The starting design is a 65-residue minibinder that lays two helices, joined by a loop, against an HPt domain-containing protein from Arcicella. All structures and outcomes described here come from computed predictions rather than measurements.

Target sequence: MFSFNAQINVSHLNNIYGDDITIVKIMFESFLEDSLPIWEDIQAKLQQNNFAVVGGLAHQFKPCFSMIGFPDISPKIHEYELYAKGNPTGEELIRRYNELLPEVAKVKQIVIEDLKRMDEEGI

Starting binder sequence: SPAEIKLAIVLEILREMVKEAIAEFQYQFDLNYDDNDFDKTNKIVVDILKKWIEPLIEVRSLIDQ

Backbone model:
């Protein structure tokens, strides 16, 4: 039995995927390949002062955390999306992005490390 | 080898199906979001998402053949 990083909500993963570790691995791979580039694109758009598109990107990024066992992070991205789609300022969009950045970076590192351990265990 | 080719094809199909599941989860999350209770919202969306995962599990089972 694969032992996930302690911060992953394994009960949540079991509710979605049962005990199918291969599907979980593919979801983790998709998070790195498909989801994180959206988050990185938000940062690029903020650096370009292109604030109008940030809400749509946050919308696309929001759901992935629940799918990989971090259901408590998705609402934080949802609040960022709502702010961005309201009447935002660029300064506040940047400030809020930077507040979330450490949490997203930690999840990225957890996923990378768990995928490496999955590969080492022949999964 | 034929077995290695089969595995690669099944994994690629699974990756495409996962991309579609992510898009559907995004849609269901928005439809079912309850501003007053995120835990309830998340449970409802998880239950819906399980139905989209069932086809993934069926395709994944082809690897075991």
């Amino acid at each position: 039995m694969f032992s996930f990083n302690a911060q992953i909500n394994v009960s949540h993963l079991n509710n979605i995927y049962g005990d199918d570790i291969t599907i979980v691995k593919i979801m983790f791979e998709s998070f790195l390949e498909d989801s994180l580039p959206i988050w990185e694109d938000i940062q690029a758009k903020l650096q370009q002062n292109n604030f109008a598109v940030v809400g749509g990107l946050a919308h696309q990024f929001k759901p992935c955390f629940s799918m990989i066992g971090f259901p408590d992070i998705s609402p934080k991205i949802h609040e960022y999306e709502l702010y961005a789609k309201g009447n935002p300022t660029g300064e506040e969009l940047i400030r809020r992005y930077n507040e979330l950045l450490p949490e997203v970076a930690k999840v990225k590192q957890i996923v990378i490390e768990d995928l490496k351990r999955m590969d080492e265990e022949g999964i | 080898s034929p077995a290695e080719i089969k595995l690669a094809i099944v994994l690629e199909i699974l990756r495409e199906m996962v991309k579609e599941a992510i898009a559907e989860f995004q849609y269901q999350f928005d439809l079912n979001y309850d501003d007053n209770d995120f835990d309830k919202t998340n449970k409802i969306v998880v239950d819906i998402l399980k139905k989209w995962i069932e086809p993934l599990i069926e395709v994944r089972s082809l690897i075991d053949q």

On the binder's first helix, Leu14 and Val18 rest on target Ile26, Ile22 and Phe25 cover target Met67, and Gln26, Phe29 and Asp30 meet the target around His59 and Lys62. The second helix runs from Phe38, beside target Pro75, through Val46, Leu49, Lys50 and Ile53, which line target Asn15 to Tyr17, to a salt bridge between Arg60 and target Asp20. Each trial is compared with the baseline, meaning the best design so far, and every replacement is made in the binder.

## Trial 1: Position 38

The model suggests that tyrosine in place of Phe38 leaves affinity about where it was. The ring, early in the second helix, stays against target Pro75 but leaves Pro71, and binder Asp30 loses its hydrogen bond and packing with target His59. The added hydroxyl appears to be tolerated without finding a partner, and the starting design remains the baseline.

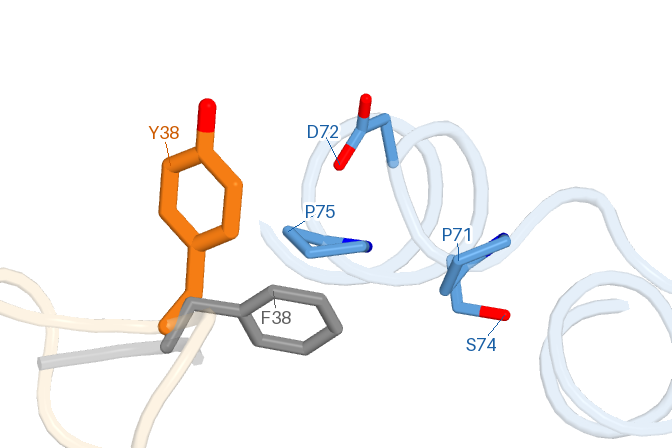
Tyrosine in place of Phe38 near target Pro71, Asp72, Ser74 and Pro75, with the old side chain gray, the new one orange and target residues blue. Dashes in these pictures mark polar contacts in a single prediction; some don't hold up in repeat predictions, and the text doesn't count them.

## Trial 2: Positions 22, 30 and 46

The predicted effect of leucine in place of Ile22, glycine in place of Asp30 and leucine in place of Val46 is a large reduction in binding. In the baseline, Ile22 meets target Met67, Asp30 engages target His59 and Lys62, and Val46 lies on target Asn15 and Ile16. The variant cannot be placed reliably on the target, and the loss cannot be assigned to any one replacement. None is kept.

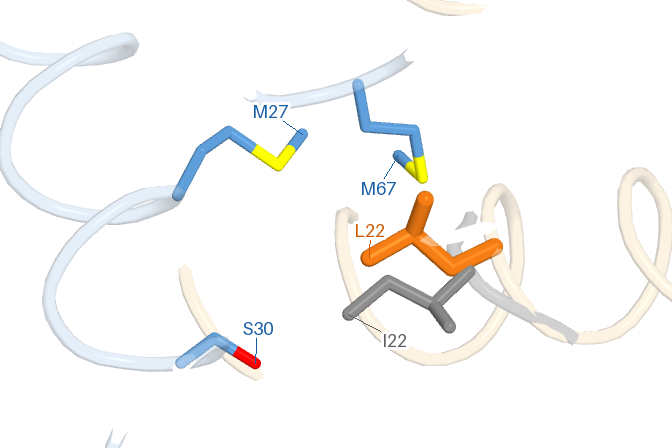
Leucine in place of Ile22, laid onto the earlier pose, near target Met27, Ser30 and Met67.

## Trial 3: Position 7

With arginine in place of Leu7, binding is predicted to be stronger. The leucine, early in the first helix, has no steady contact with the target, whereas arginine just reaches target Ile123, and binder Leu14 gains contact with target Ile23. Because Ile123 ends the chain, a long, positive side chain may benefit from the terminal carboxylate, although so light a contact is thin evidence. Arg7 enters the baseline.

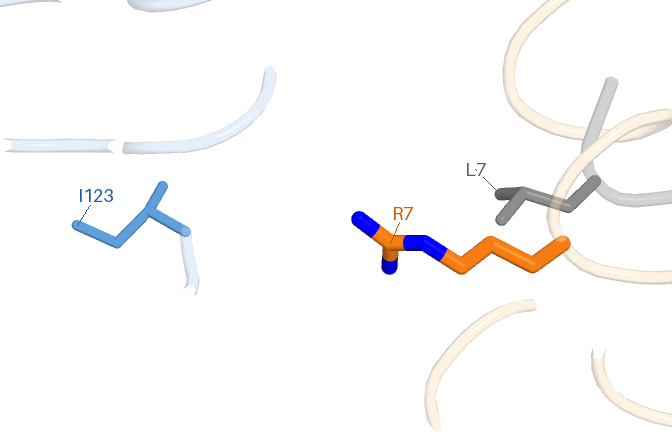
Arginine in place of Leu7, with target Ile123.

## Trial 4: Position 60

Asparagine in place of Arg60 makes the binder's modelled hold neither appreciably tighter nor looser. Late in the second helix, the salt bridge to target Asp20 becomes a hydrogen bond, and contact with target Thr22 persists. Target Ile23 loses binder residues 14 and 60 but gains binder Ile57. These exchanges may roughly cancel, and the baseline keeps Arg60.

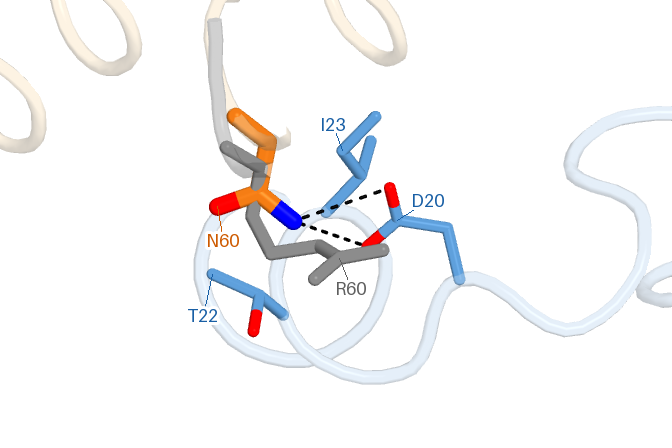
Asparagine in place of Arg60, with target Asp20, Thr22 and Ile23.

## Trial 5: Position 41

Aspartate in place of Thr41 improves the computed affinity. Threonine makes no lasting contact from this part of the second helix, but the new carboxylate forms a salt bridge with target Lys62. Nearby packing shifts: binder Phe38 gains target Lys62 and His78, for example, while binder Phe25 leaves target Ser66. Pairing opposite charges at a previously unused position is the likeliest source of the gain, and Asp41 is carried forward.

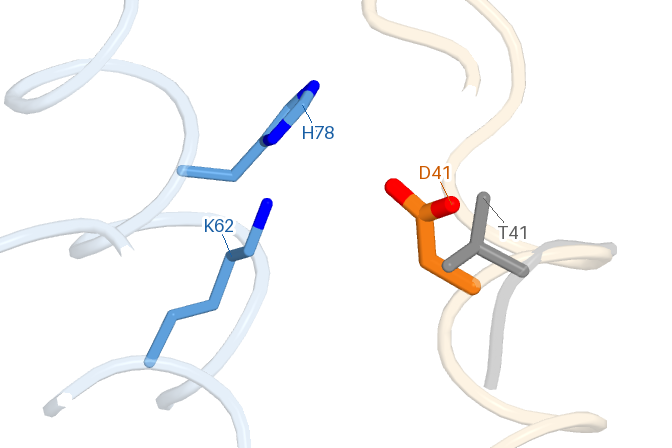
Aspartate in place of Thr41, with the old binder laid onto the new pose beside target Lys62 and His78.

## Trial 6: Position 15

The binder bearing leucine in place of Arg15 is expected to bind far less well than the baseline. Arginine reaches from the first helix to form a salt bridge with target Glu29, while leucine only grazes target Ile26. Binder Phe38 also parts from target Lys62, and binder Asn42 from target Ser66. A short hydrocarbon probably suits this acidic stretch of the target poorly, and Arg15 stays.

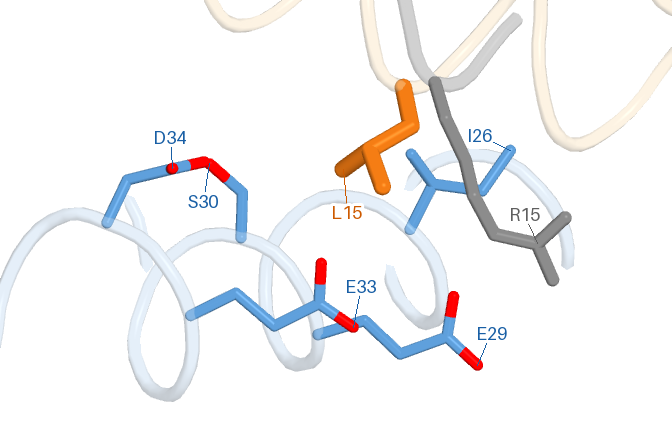
Leucine in place of Arg15, with target Ile26, Glu29, Ser30, Glu33 and Asp34.

## Trial 7: Position 7

The model suggests that histidine in place of Arg7 lowers affinity. The faint contact with target Ile123 disappears, and distant contacts shift, including the loss of the hydrogen bond from binder Asn42 to target Ser66. Like the original leucine, histidine is shorter than arginine, and it is mostly uncharged, so reach or charge may be what counts here. Arg7 is retained.

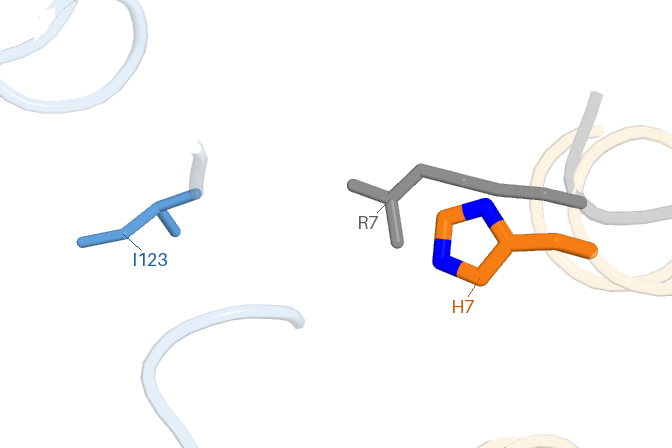
Histidine in place of Arg7, with target Ile123.

## Trial 8: Position 50

The computed effect of methionine in place of Lys50 is a reduction in binding. Lysine, midway along the second helix, lies against target Asn15 and Ile16 and donates a hydrogen bond to the former. Methionine merely brushes both. Although similarly long and flexible, it has no amino group, which suggests that the polar tip holds the side chain against the target. The baseline is unchanged.

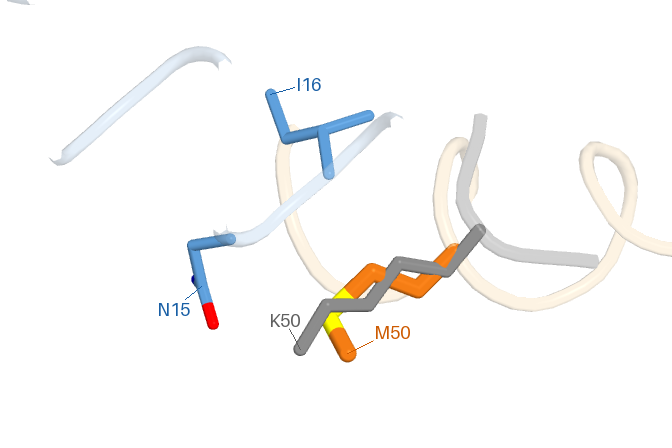
Methionine in place of Lys50, with target Asn15 and Ile16.

## Trial 9: Position 30

With glycine in place of Asp30, this time alone, predicted binding is weaker. The hydrogen bond to target His59 gives way to a marginal contact, and contacts with target Lys62, Ser66 and Ile23 lapse elsewhere. Glycine removes the side-chain acceptor and may also loosen the end of the first helix. Asp30 therefore stays.

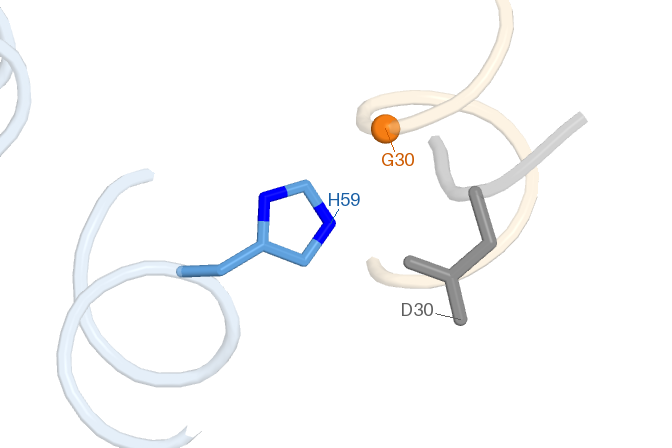
Glycine in place of Asp30, with target His59.

## Trial 10: Position 29

Tryptophan in place of Phe29 loosens the binder's modelled hold. Phenylalanine, late in the first helix, touches target His59, Lys62 and Pro63, and tryptophan keeps only the last two. New contacts from binder Tyr33 to target His78 and from binder Ile53 to target Ile16 do not compensate. The indole may be too bulky for this site, and it is not adopted.

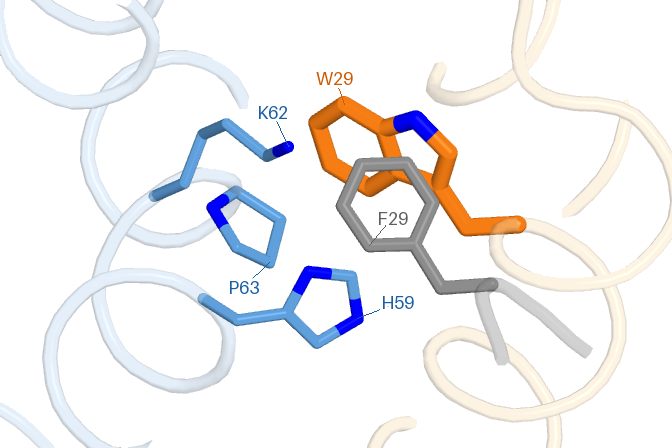
Tryptophan in place of Phe29, with target His59, Lys62 and Pro63.

## Trial 11: Position 42

Aspartate in place of Asn42 leaves the predicted affinity essentially as it is. Both side chains form a hydrogen bond from the second helix to target Ser66, while target Ile23 trades binder Leu56 for binder Arg60. Asparagine and aspartate have nearly the same shape, and either can accept a bond from a hydroxyl, which plausibly explains the indifference to charge. The baseline keeps Asn42.

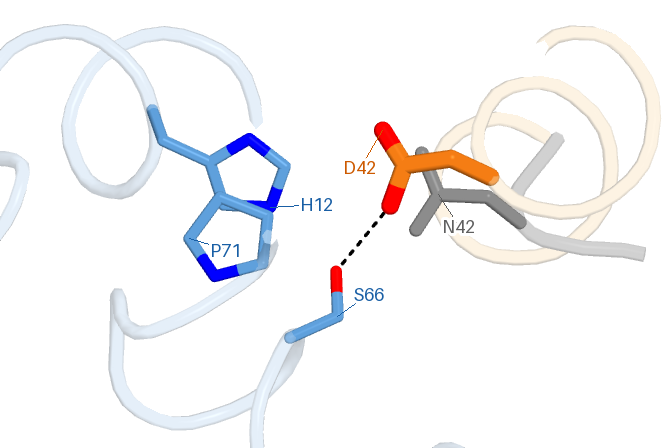
Aspartate in place of Asn42, with target His12, Ser66 and Pro71.

## Trial 12: Position 26

The binder bearing leucine in place of Gln26 is predicted to bind less well than the baseline. Glutamine ties the first helix to the backbone of target Gln60 through a hydrogen bond. Leucine cannot make that bond and only skims target Gln60, Pro63 and Cys64, and binder Asn42 loses its bond to target Ser66. The site seems to reward a directed polar contact over loose hydrophobic ones, and Gln26 is kept.

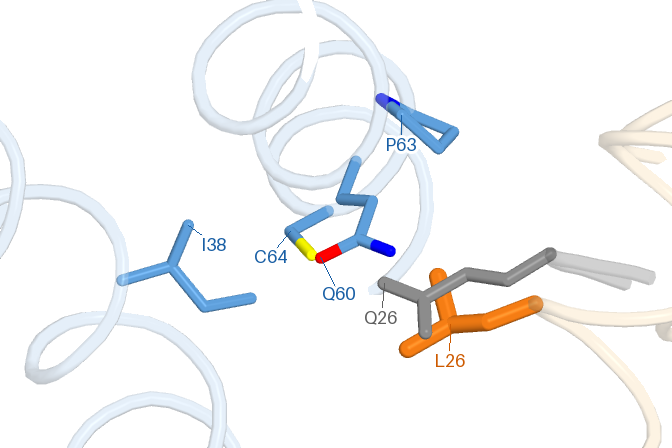
Leucine in place of Gln26, with target Ile38, Gln60, Pro63 and Cys64.

## Trial 13: Position 25

The model suggests that aspartate in place of Phe25 leaves affinity far lower than before. The ring on the first helix covers target Pro63 and Met67, whereas the variant has no dependable bound arrangement to inspect. A carboxylate on this nonpolar patch would have to shed water without gaining a partner, a likely cause of the loss. The replacement is discarded.

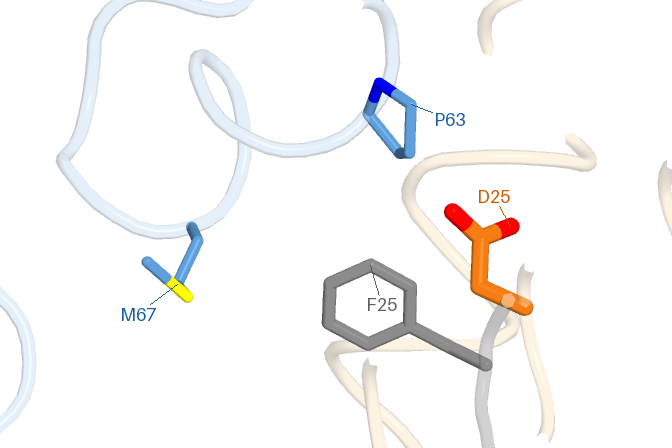
Aspartate in place of Phe25, laid onto the earlier pose, with target Pro63 and Met67.

## Trial 14: Position 29

The predicted effect of leucine in place of Phe29 is an improvement in binding. Leucine keeps target Pro63 but gives up His59 and Lys62, and binder Phe25 gains target Cys64. Binder Arg15 loses its salt bridge to target Glu29, and binder Phe38 leaves target Lys62 and His78, so the contacts alone do not explain the gain. Given the result with tryptophan, less bulk may let the helix seat more comfortably. Leu29 joins the baseline.

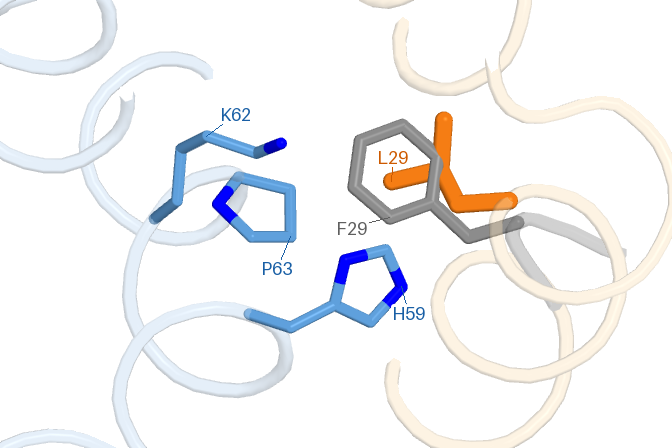
Leucine in place of Phe29, with target His59, Lys62 and Pro63.

## Trial 15: Position 57

With serine in place of Ile57, computed binding is about the same. Either side chain makes only glancing contact with target Asp20 and Ile23 from the far end of the second helix, and no other contact changes. The position appears too peripheral for size or polarity to matter much in this design. Ile57 remains in the baseline.

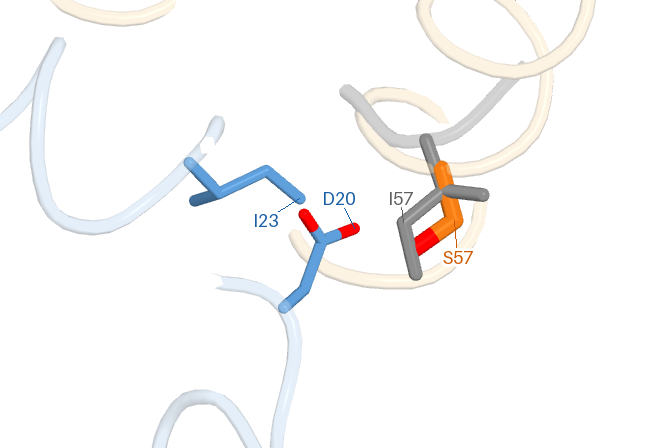
Serine in place of Ile57, with target Asp20 and Ile23.

## Trial 16: Position 46

Phenylalanine in place of Val46 tightens the binder's predicted hold. Valine reaches only target Ile16 from the second helix, while the ring spans both Asn15 and Ile16. Elsewhere, binder Tyr33 settles on target Gly55 and Gly56, binder Arg15 switches its salt bridge from target Glu33 to Glu29, and contacts with target Cys64 and Ser66 are lost. Broader packing by the ring and the loop probably outweighs those losses, and Phe46 is carried forward.

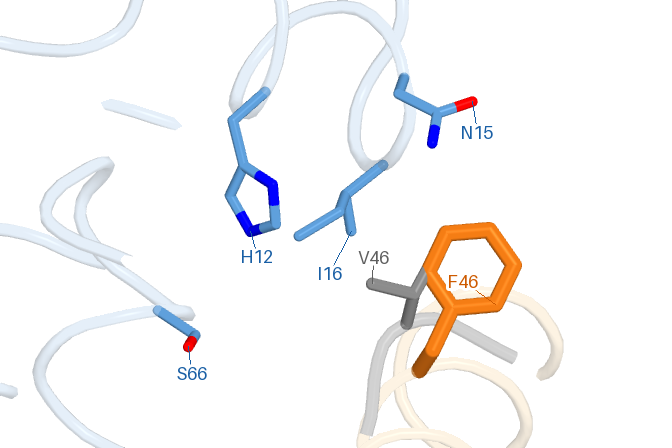
Phenylalanine in place of Val46, with target His12, Asn15, Ile16 and Ser66.

## Trial 17: Position 53

Arginine in place of Ile53 greatly weakens the modelled affinity. Both residues lean from the second helix onto target Tyr17. Binder Arg60 gains a hydrogen bond to target Thr22, but in the binder's loop Tyr33 leaves target Gly55 and Asn36 loses its bond to target Lys85. The new charged group finds no hydrogen-bond partner on the target in this setting, which may be costly, though the contacts hardly account for so large a drop. The baseline stands.

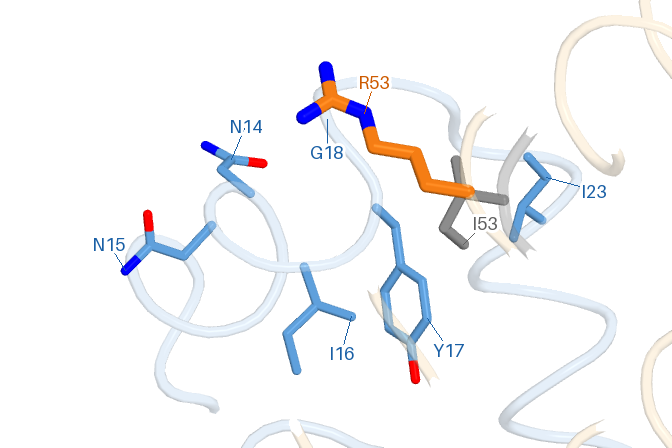
Arginine in place of Ile53, with target Asn14 to Gly18 and Ile23.

## Trial 18: Positions 15, 29 and 36

The binder bearing glutamate in place of Arg15, alanine in place of Leu29 and isoleucine in place of Asn36 is expected to bind far less well than the baseline. No trustworthy pose emerges, so only the old contacts offer clues. Glutamate could repel target Glu29, alanine offers less surface to target His59 and Pro63, and isoleucine cannot reproduce the loop's hydrogen bond to target Lys85. Their contributions cannot be separated, and all three are dropped.

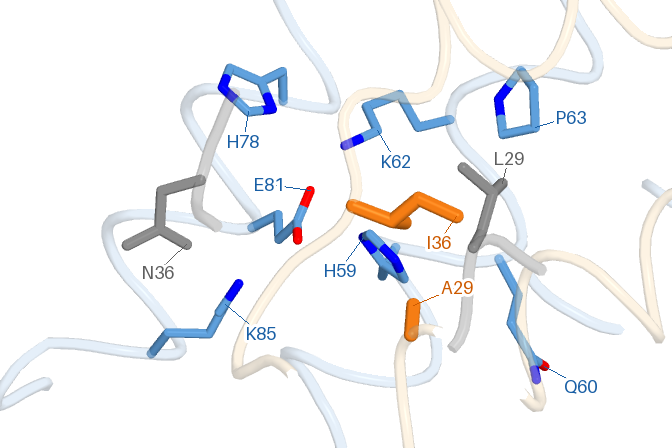
Alanine in place of Leu29 and isoleucine in place of Asn36, laid onto the earlier pose, with target residues including His59, Pro63 and Lys85.

## Trial 19: Positions 25, 53 and 57

The model suggests that isoleucine in place of Phe25, arginine in place of Ile53 and serine in place of Ile57 together raise affinity. Ile25 leaves target Pro63 but keeps Met67 covered, and Ser57 only brushes target Asp20. Arg53 still rests on target Tyr17 and now forms hydrogen bonds to the backbone of target Asn15 and Ile16. Binder Leu14, Val45 and Leu49 gain target Ile23, Met67 and Tyr17, respectively, while binder Lys50 leaves target Ile16.

Since Arg53 alone is strongly unfavorable, its companions may allow a shift in seating that satisfies its hydrogen-bond donors. The gain belongs to the combination, and all three replacements are kept.

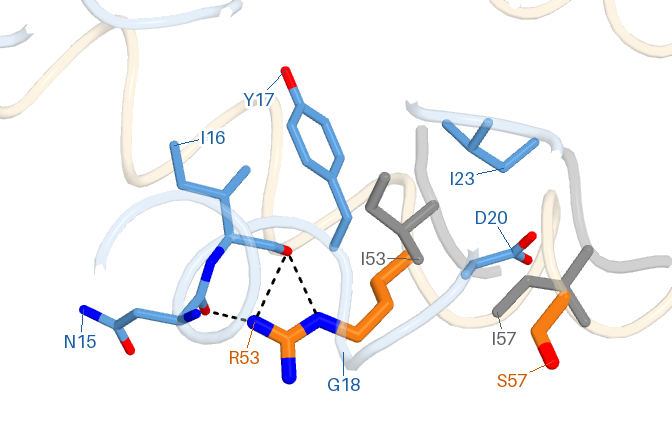
Arginine in place of Ile53 and serine in place of Ile57, with target Asn15 to Gly18, Asp20 and Ile23.

## The resulting design and its interface

The best design overall comes from trial 19 and differs from the start at Arg7, Ile25, Leu29, Asp41, Phe46, Arg53 and Ser57. Its interface is modelled with confidence, and its predicted binding is far better than that of the starting design.

Final binder sequence: SPAEIKRAIVLEILREMVKEAIAEIQYQLDLNYDDNDFDKDNKIVFDILKKWREPLSEVRSLIDQ

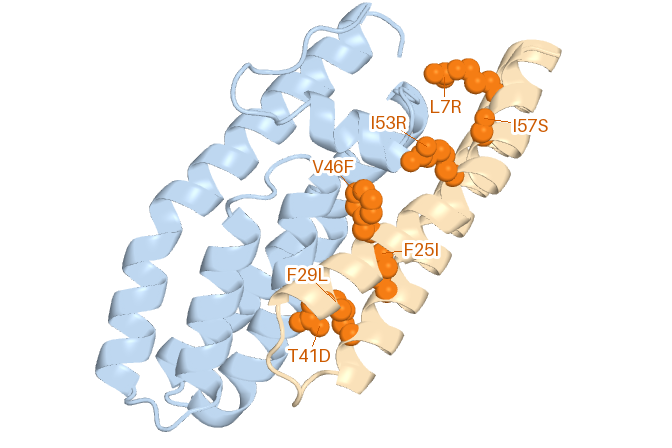
The whole final complex, with the target pale blue, the binder pale orange and the side chains that differ from the start as orange spheres.

The predictions favor a binder that covers the target's nonpolar patches with side chains of suitable size. Binder Leu14 and Val18 lie over target Ile26, and position 25 calls for a hydrophobic residue against target Met67. At position 29, beside target Pro63, leucine is preferred to either aromatic residue tried, whereas position 46, over target Ile16, does better with phenylalanine than with valine.

Around this core, the predictions favor matched polar partners: Arg15 for target Glu29, Asp41 for target Lys62, Gln26 for the backbone of target Gln60, and Lys50 for target Asn15. Asp30 and Arg7 are also preferred to the alternatives tried, although neither makes a firm contact in the final model. Binder positions 38, 42, 57 and 60 tolerate the single replacements tested. The changes to avoid, by these predictions, are a negative charge at position 25, extra bulk at 29, glycine at 30, and nonpolar residues at 15, 26 or 50. Arginine at 53 is favored only in the combination where it bonds to the target's backbone.